# Reading the interface between a nanobody and ParE

The starting design was a 122-residue nanobody (VHH) modelled against the plasmid stabilization system protein ParE from Capnocytophaga.

Target sequence: MGKKVKVTWSAVAKIQYYDTLIFWNEHNQSNEYSKKIRAKIKEASSKLSSFPKIGKERPEDREVRQIIVLSHFSLFYRIYEINEDLTEIVIVTFWDNRNDPNKLKF

Starting binder sequence: EVQLQASGGGLVQAGGSLRLSCAASGSISDVNTMAWYRQSPGKERELVAKSLKTLTEYADSVKGRFTISNDAAKNTVDLQMNSLKPEDTAVYYCNAAKKQWSDLILESNYVWGQGTQVTVSS

The predicted pose of the binder on its target:
Amino acid sequence: MGKKVKVTWSAVAKIQYYDTLIFWNEHNQSNEYSKKIRAKIKEASSKLSSFPKIGKERPEDREVRQIIVLSHFSLFYRIYEINEDLTEIVIVTFWDNRNDPNKLKF
Amino acid sequence: EVQLQASGGGLVQAGGSLRLSCAASGSISDVNTMAWYRQSPGKERELVAKSLKTLTEYADSVKGRFTISNDAAKNTVDLQMNSLKPEDTAVYYCNAAKKQWSDLILESNYVWGQGTQVTVSS
């Protein structure tokens, strides 16, 4: 009937995301920042579901797009048109932009 | 269940203006994105304008002439249509994206309102 859009995460991106939450919980001895990260990630996913092409295309792979969250984190994602009724957006990497850029993979 | 009510259509001369309004009712806590689409006879339904908070997107054919705005307190989204052309003649539909979460997975399904006819005479 109506169009469906799904936003999903690769296994790699999930690990990167949860490792980041654990790191900041332990570093701060508080879950306040990780709660803020979680809220902003939900907000970003909602934006992607409505504006899939809002992220900037990556020069090294134009099918990968990037949005920035909380000034320091990037969501890298791909858009898949599964059929005329279903679009899937897969977040393939969750990245702290302050990390070594040579280790960034899609 | 989310229900949408579109209003404000009618007949107007070229160069004129109309304001469409779409009100959402029911369980709207998971509905964040509102949009206007239009369909002319024999053509596919096309996006006219989309809004999520301060983010907006417009079809190229309406940029500078149409403005989408929302009123979070009333759960409405309006489409101000200026400098209307005969080519804008269509049935206008409002639409909302109903969003459901399962952990990190987001599913977004479109909910449609009834159409309102806009006719622009030359």

Residues are numbered sequentially along each chain, without an antibody numbering scheme. All structures and outcomes here were computed rather than measured, so read every effect on binding as a prediction.

The binder's CDR3 lay along the target's N-terminal strand, with Leu106 and Ser108 forming backbone hydrogen bonds to target Val7 and Val5. Nearby, binder Trp101 rested on the helix carrying target Lys42 and Ser45, while binder Leu104 reached target Trp9, Tyr17 and Tyr18. CDR1 met target Ser50, and CDR2 gathered around target Phe51. Each variant was made from the best design so far, called the parent sequence, and compared with it.

## 1. L106I

The L106I change was predicted to hurt binding severely. In the parent, binder Leu106 paired its backbone with target Val7 and packed against Val7 and Ser45. The variant had no reliable pose, leaving no new contacts to inspect. Isoleucine is similarly hydrophobic but branches closer to the backbone, a shape that may fit poorly between strand and helix.

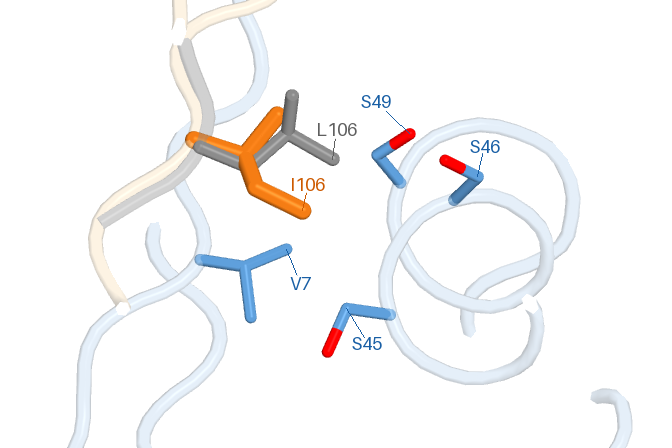
L106I near target Val7, Ser45, Ser46 and Ser49, with the old side chain gray, the new one orange and target residues blue. These views use one predicted model apiece and draw its polar contacts as dashes; the text goes by what most predictions agree on, which may be fewer bonds.

## 2. L52R

Modelling of L52R indicated greatly impaired binding. Binder Leu52, in CDR2, had rested against target Lys47 and Phe51, whereas the arginine variant could not be placed with confidence. A positive charge beside a lysine, in place of a nonpolar contact, is a plausible cause.

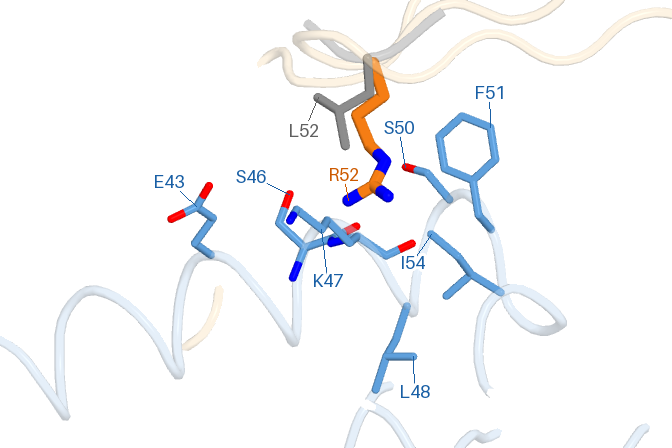
L52R overlaid on the parent's pose, with target Ser46, Lys47, Ser50 and Phe51 among the residues drawn.

## 3. L106D

The L106D variant was predicted to engage the target far less strongly than the parent did, and no dependable complex emerged. Aspartate is short and charged, so it probably could not replace binder Leu106 against target Val7 and Ser45. Burying a carboxylate without a suitable partner is generally costly.

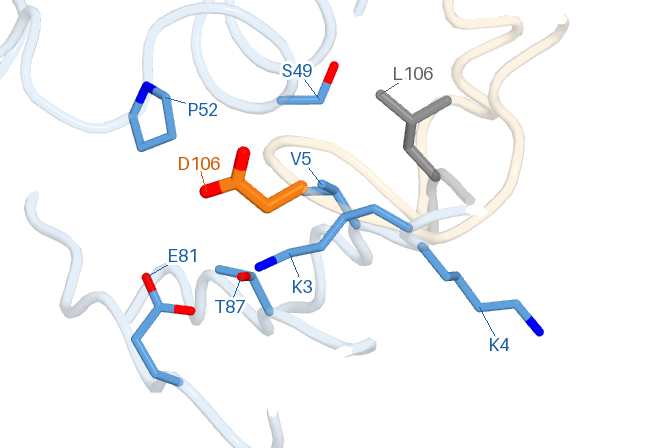
L106D superimposed on the parent's pose, with target residues including Lys3, Lys4, Val5 and Ser49.

## 4. K99H + W101I

Following K99H + W101I, the modelled complex was much less stable. Binder Lys99 had hydrogen-bonded to target Ser46 and Ser50, and binder Trp101 had covered target Lys42 and Ser45. Histidine has less reach than lysine, and isoleucine lacks tryptophan's broad face. With both changed together and the resulting pose uncertain, neither mutation could be singled out.

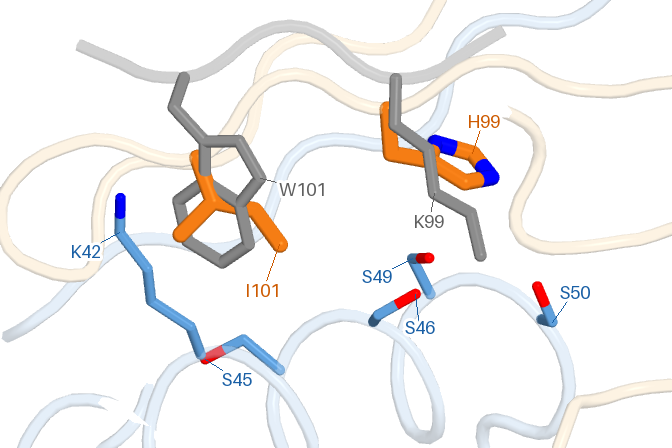
K99H + W101I laid onto the parent's pose beside target Lys42, Ser45, Ser46, Ser49 and Ser50.

## 5. E107T

With E107T in place, the binder was predicted to hold the target more tightly. Binder Glu107 had packed against target Lys6, while threonine reached both Lys4 and Lys6. Threonine favors an extended backbone, which may suit this paired stretch better than a flexible glutamate, even beside positive charges. The gain came despite a lost hydrogen bond from binder Lys99 to target Ser46, and E107T joined the parent sequence.

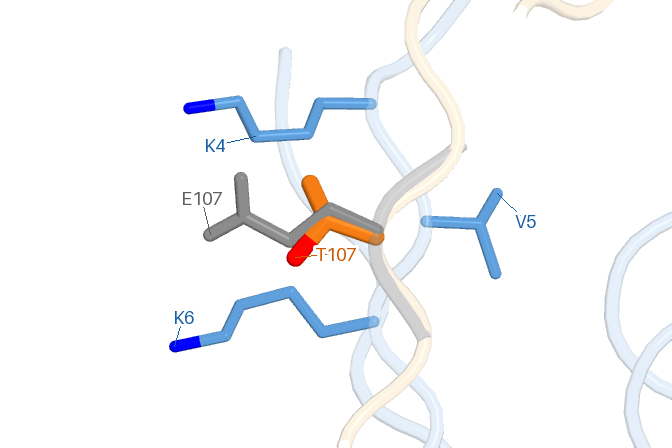
E107T alongside target Lys4, Val5 and Lys6.

## 6. Y110H

Under Y110H, predicted binding was better. Binder Tyr110, at the end of CDR3, had lain against target Gly2 and Lys3. Histidine kept that packing and added a hydrogen bond to the Lys3 backbone. Its smaller ring apparently put a polar nitrogen where the target's main chain could use it. The mutation was carried forward.

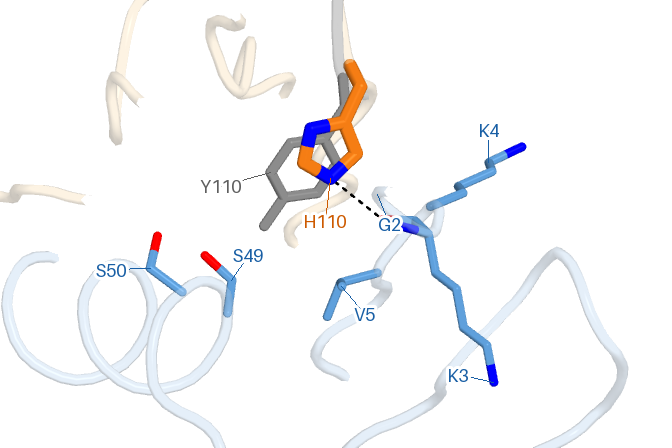
Y110H with target Gly2, Lys3, Lys4, Val5, Ser49 and Ser50.

## 7. E57H

The E57H change was expected to weaken binding sharply, and it left the binder without a trustworthy pose. Binder Glu57, in CDR2, had only grazed target Phe51, so its contacts did not explain so large a loss. Its negative charge may have mattered near this lysine-rich surface.

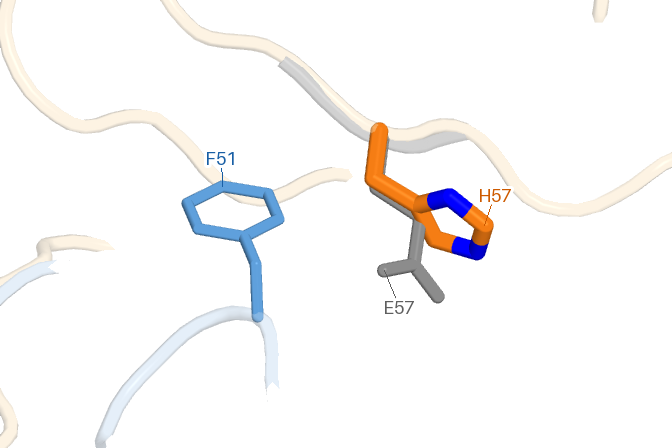
E57H placed on the parent's pose next to target Phe51.

## 8. T33V

For T33V, the model indicated much poorer binding. Binder Thr33, in CDR1, had both packed against target Ser50 and hydrogen-bonded to it. Valine, nearly the same shape but lacking the hydroxyl, kept only the packing.

The neighboring binder Asn32 also lost the hydrogen bonds it made in the parent to target Ser46, Ser49 and Ser50. Binder Lys99 gained contacts with these serines, evidently without making up the difference. The hydroxyl may therefore have supported a wider polar network.

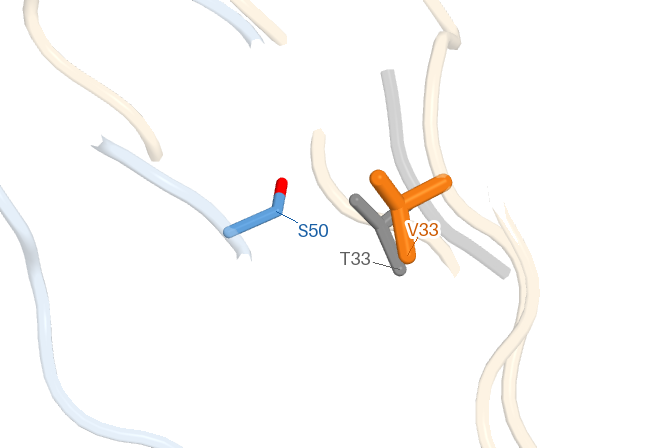
T33V facing target Ser50.

## 9. S108L

The S108L variant was predicted to engage the target more strongly than the parent did. Binder Ser108 had contributed a backbone hydrogen bond to target Val5. Leucine preserved it and also packed against target Ser49, probably filling space between strand and helix that serine left open. S108L became part of the parent sequence.

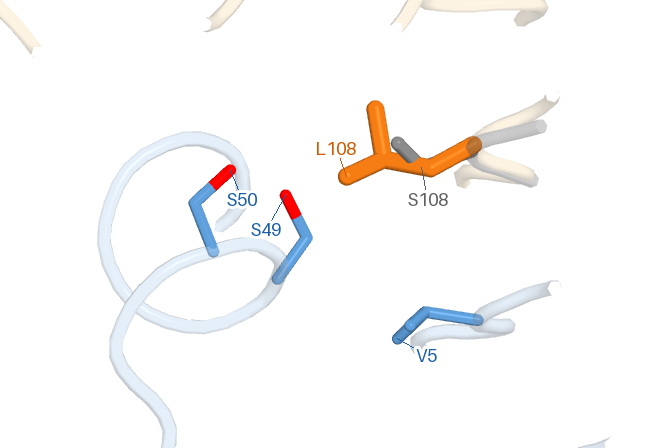
S108L near target Val5, Ser49 and Ser50.

## 10. L106I

Following L106I, now made in the updated parent, the computed complex was less stable. This time a pose held, and isoleucine kept leucine's backbone bond to target Val7 and its packing on Val7, Ser45 and Ser46.

The differences lay nearby. Binder Asp103 lost its hydrogen bond to target Tyr18, and binder Thr107 left target Lys6, while binder Ile105 and Leu108 gained contact with target Lys6 and Ser50, respectively. The altered branching may have nudged the whole loop into a poorer fit.

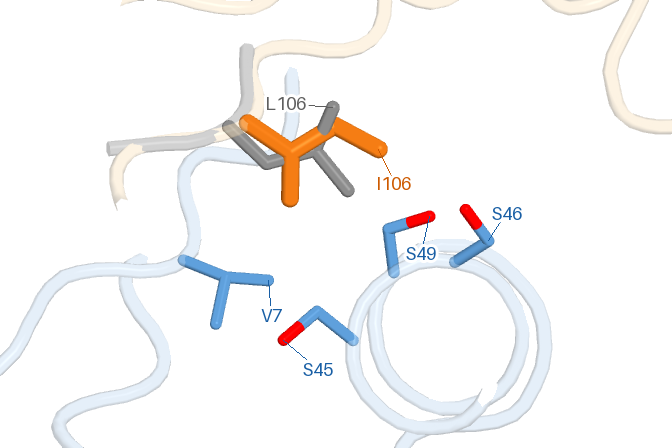
L106I among target Val7, Ser45, Ser46 and Ser49.

## 11. L104Y

With L104Y, the binder was expected to bind more loosely. Binder Leu104 had nestled against the aromatic target residues Trp9, Tyr17 and Tyr18. Tyrosine kept Trp9 but exchanged the other contacts for packing and a hydrogen bond with target Lys14. Binder Asp103 also lost its bond to target Tyr18, though binder Thr33 gained contact with target Phe51. The larger ring probably fitted the aromatic patch less well.

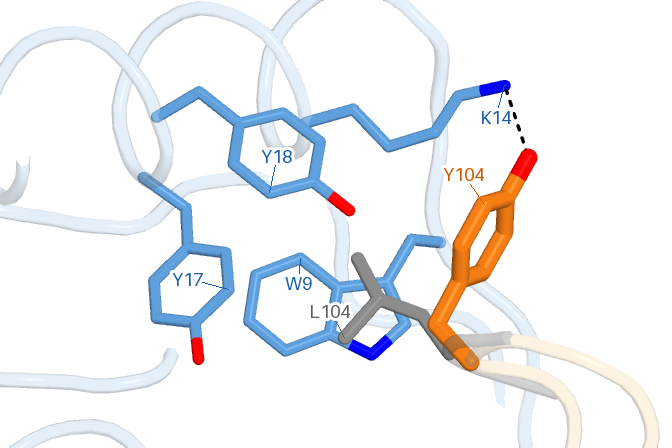
L104Y with target Trp9, Lys14, Tyr17 and Tyr18.

## 12. H110F

Under H110F, modelled binding was worse. Phenylalanine still touched target Lys3 but lost the histidine's packing on Gly2 and its hydrogen bond to the Lys3 backbone. A backbone bond between binder framework residue Arg45 and target Met1 also disappeared. Since histidine outperformed both tyrosine and phenylalanine, a well-placed polar atom seemed to matter more than ring size.

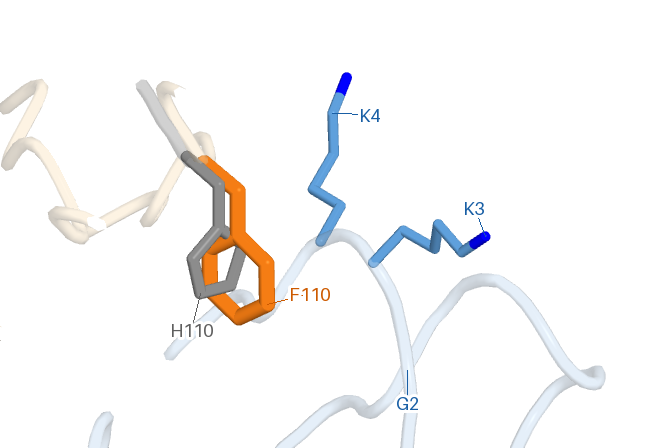
H110F beside target Gly2, Lys3 and Lys4.

## 13. L52I

The L52I change was predicted to hurt binding badly. Unlike binder Leu52, isoleucine touched target Phe51 without reaching Lys47. In CDR3, binder Asn109 gained contact with target Lys4, and binder Thr107 lost target Lys6. These modest shifts only partly explained the drop, but they suggested that position 52 needed the right shape as well as hydrophobicity.

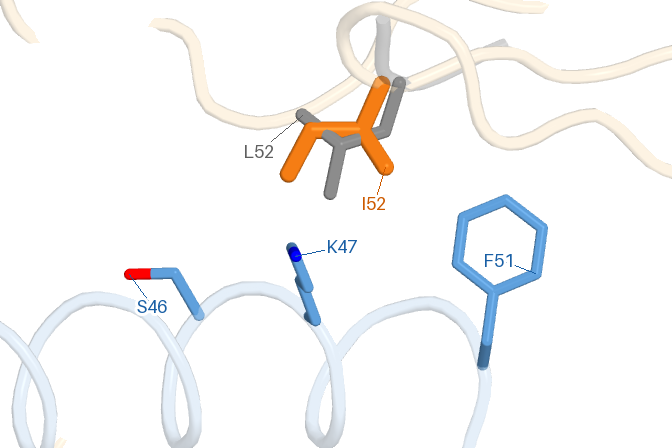
L52I near target Ser46, Lys47 and Phe51.

## 14. T33S + D103G

Modelling of T33S + D103G pointed to improved binding. Binder Ser33 retained threonine's hydrogen bond to target Ser50 but not its packing. Binder Gly103 gave up aspartate's bond to target Tyr18 and made no lasting contact.

Losing contacts does not explain a gain, although glycine might have let CDR3 turn with less strain. Neither mutation was tested alone, so the credit belonged to the pair, and both were carried forward. Read beside T33V, the result suggested that the hydroxyl at position 33 mattered more than the methyl group.

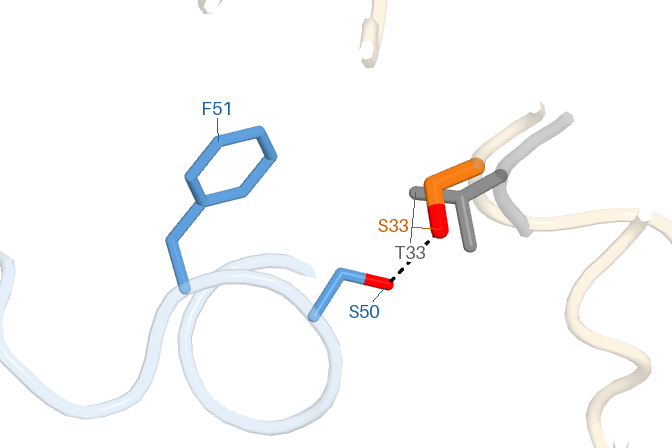
T33S with target Ser50 and Phe51.

## 15. N109D

The N109D variant was predicted to engage the target about as strongly as the parent did. Binder Asn109 only brushed target Lys4, as did aspartate. A nearby opposite charge offered no evident benefit, perhaps because the side chains stayed largely solvated. The parent was unchanged.

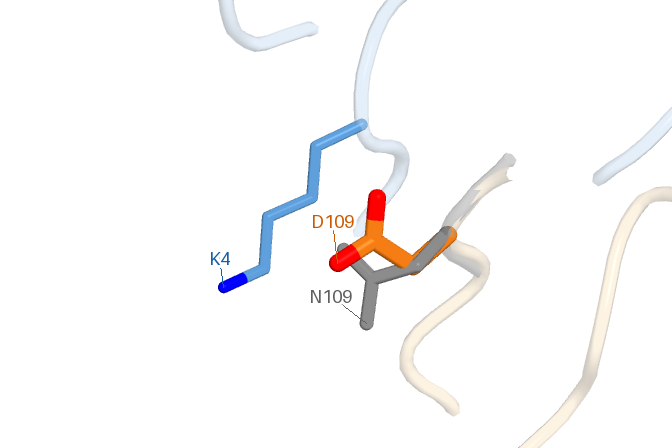
N109D next to target Lys4.

## 16. N32E

Following N32E, the predicted complex was far less stable. Binder Asn32 had hydrogen-bonded to the backbone of target Ser46 and to Ser49 and Ser50. Glutamate kept only packing against Ser46, which binder Leu106 now touched too. Asparagine can both donate and accept hydrogen bonds, whereas the longer, charged glutamate ordinarily only accepts them, which probably left it mismatched to this serine cluster.

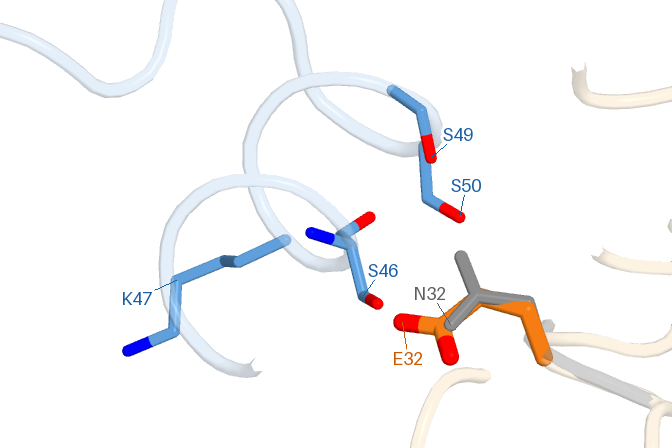
N32E facing target Ser46, Lys47, Ser49 and Ser50.

## 17. L52M

With L52M, the binder was expected to bind much as before. Methionine preserved leucine's contacts with target Lys47 and Phe51 and added Ser46. Binder Lys50 and Leu106 also picked up packing on target Ser50 and Ser49, respectively, without a net benefit. A flexible nonpolar chain apparently served where charged arginine and β-branched isoleucine had not. The parent kept leucine.

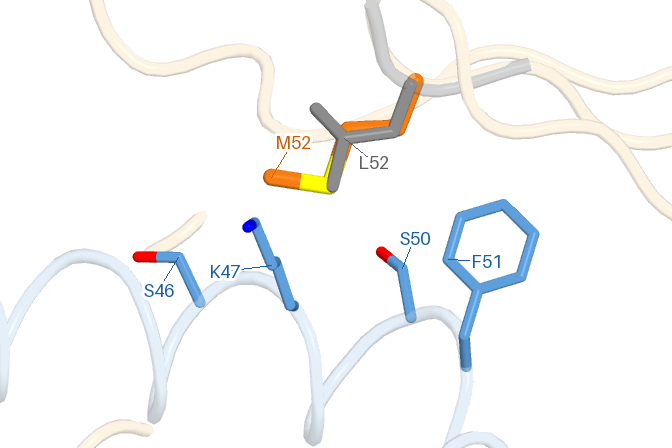
L52M among target Ser46, Lys47, Ser50 and Phe51.

## 18. K99E

Under K99E, computed binding was essentially unaffected. Binder Lys99 by now made only a glancing contact with target Ser46, and glutamate formed a hydrogen bond there. Binder Leu104 and Leu106 gained packing on target Lys14 and Ser49, while binder Asn32 and Leu52 lost packing on target Ser46 and Lys47. These changes may have cancelled out, and the charge reversal was not kept.

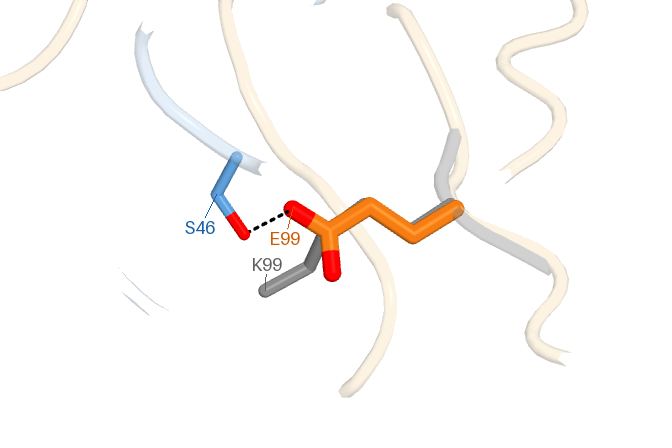
K99E beside target Ser46.

## 19. L106R

The L106R change was predicted to damage binding heavily, and no credible pose remained. Binder Leu106 had paired with target Val7 and packed against Val7 and Ser45, a site probably too confined and nonpolar for arginine. Leucine thus fared better than every replacement tried here.

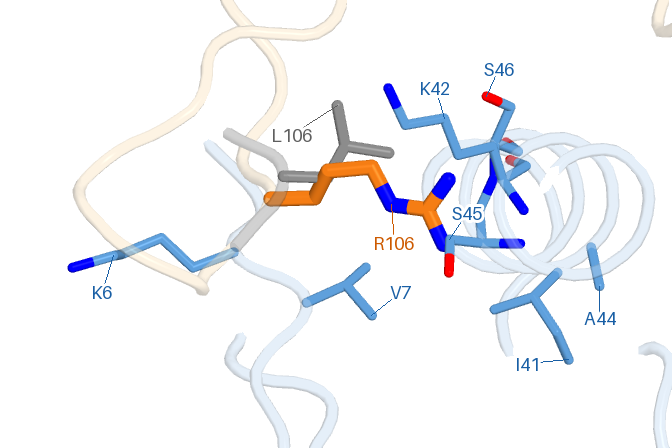
L106R overlaid on the parent's pose, with target Val7, Ile41, Lys42 and Ser45 among the residues drawn.

## The resulting design

The best design came from variant 14 and carried T33S + D103G + E107T + S108L + Y110H. Its predicted binding was far better than that of the starting design, and its interface was modelled with confidence.

Final binder sequence: EVQLQASGGGLVQAGGSLRLSCAASGSISDVNSMAWYRQSPGKERELVAKSLKTLTEYADSVKGRFTISNDAAKNTVDLQMNSLKPEDTAVYYCNAAKKQWSGLILTLNHVWGQGTQVTVSS

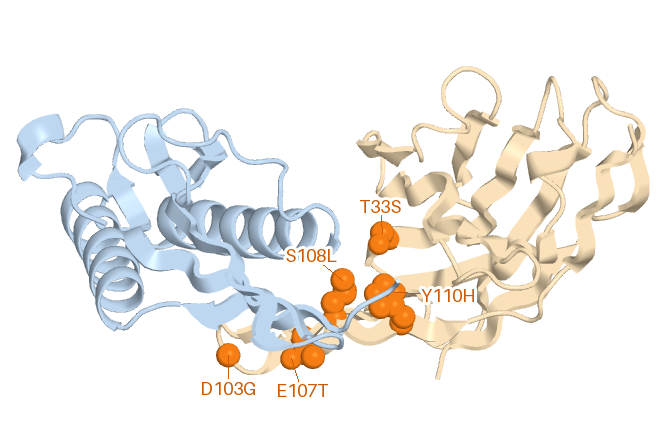
The whole final complex, with the target pale blue, the binder pale orange and side chains that differ from the start as orange spheres.

## What this target wants from a binder

The predictions favored a CDR3 paired with the target's N-terminal strand, with leucines at binder positions 106 and 108 bonding through their backbones to target Val7 and Val5 and packing toward the helix. They favored threonine between those leucines, histidine at binder position 110 to meet the target's Lys3 backbone, and leucine at binder position 104 against target Trp9, Tyr17 and Tyr18. Binder Trp101 stayed on target Lys42 and Ser45, though it was never changed alone.

At target Ser46, Ser49 and Ser50, the models preferred compact hydrogen-bonding groups: asparagine at binder position 32 and a hydroxyl at 33, with Ser33 supported only alongside Gly103. Against target Lys47 and Phe51, they preferred leucine or methionine at binder position 52. Binder positions 99 and 109 each tolerated an acidic residue without gaining from it.

The predictions argued against charge or isoleucine at binder positions 52 and 106, tyrosine at 104, phenylalanine at 110, histidine in place of Glu57, and glutamate at 32 or valine at 33. Overall, they favored closely fitted nonpolar side chains and precisely placed hydrogen bonds over added bulk or charge.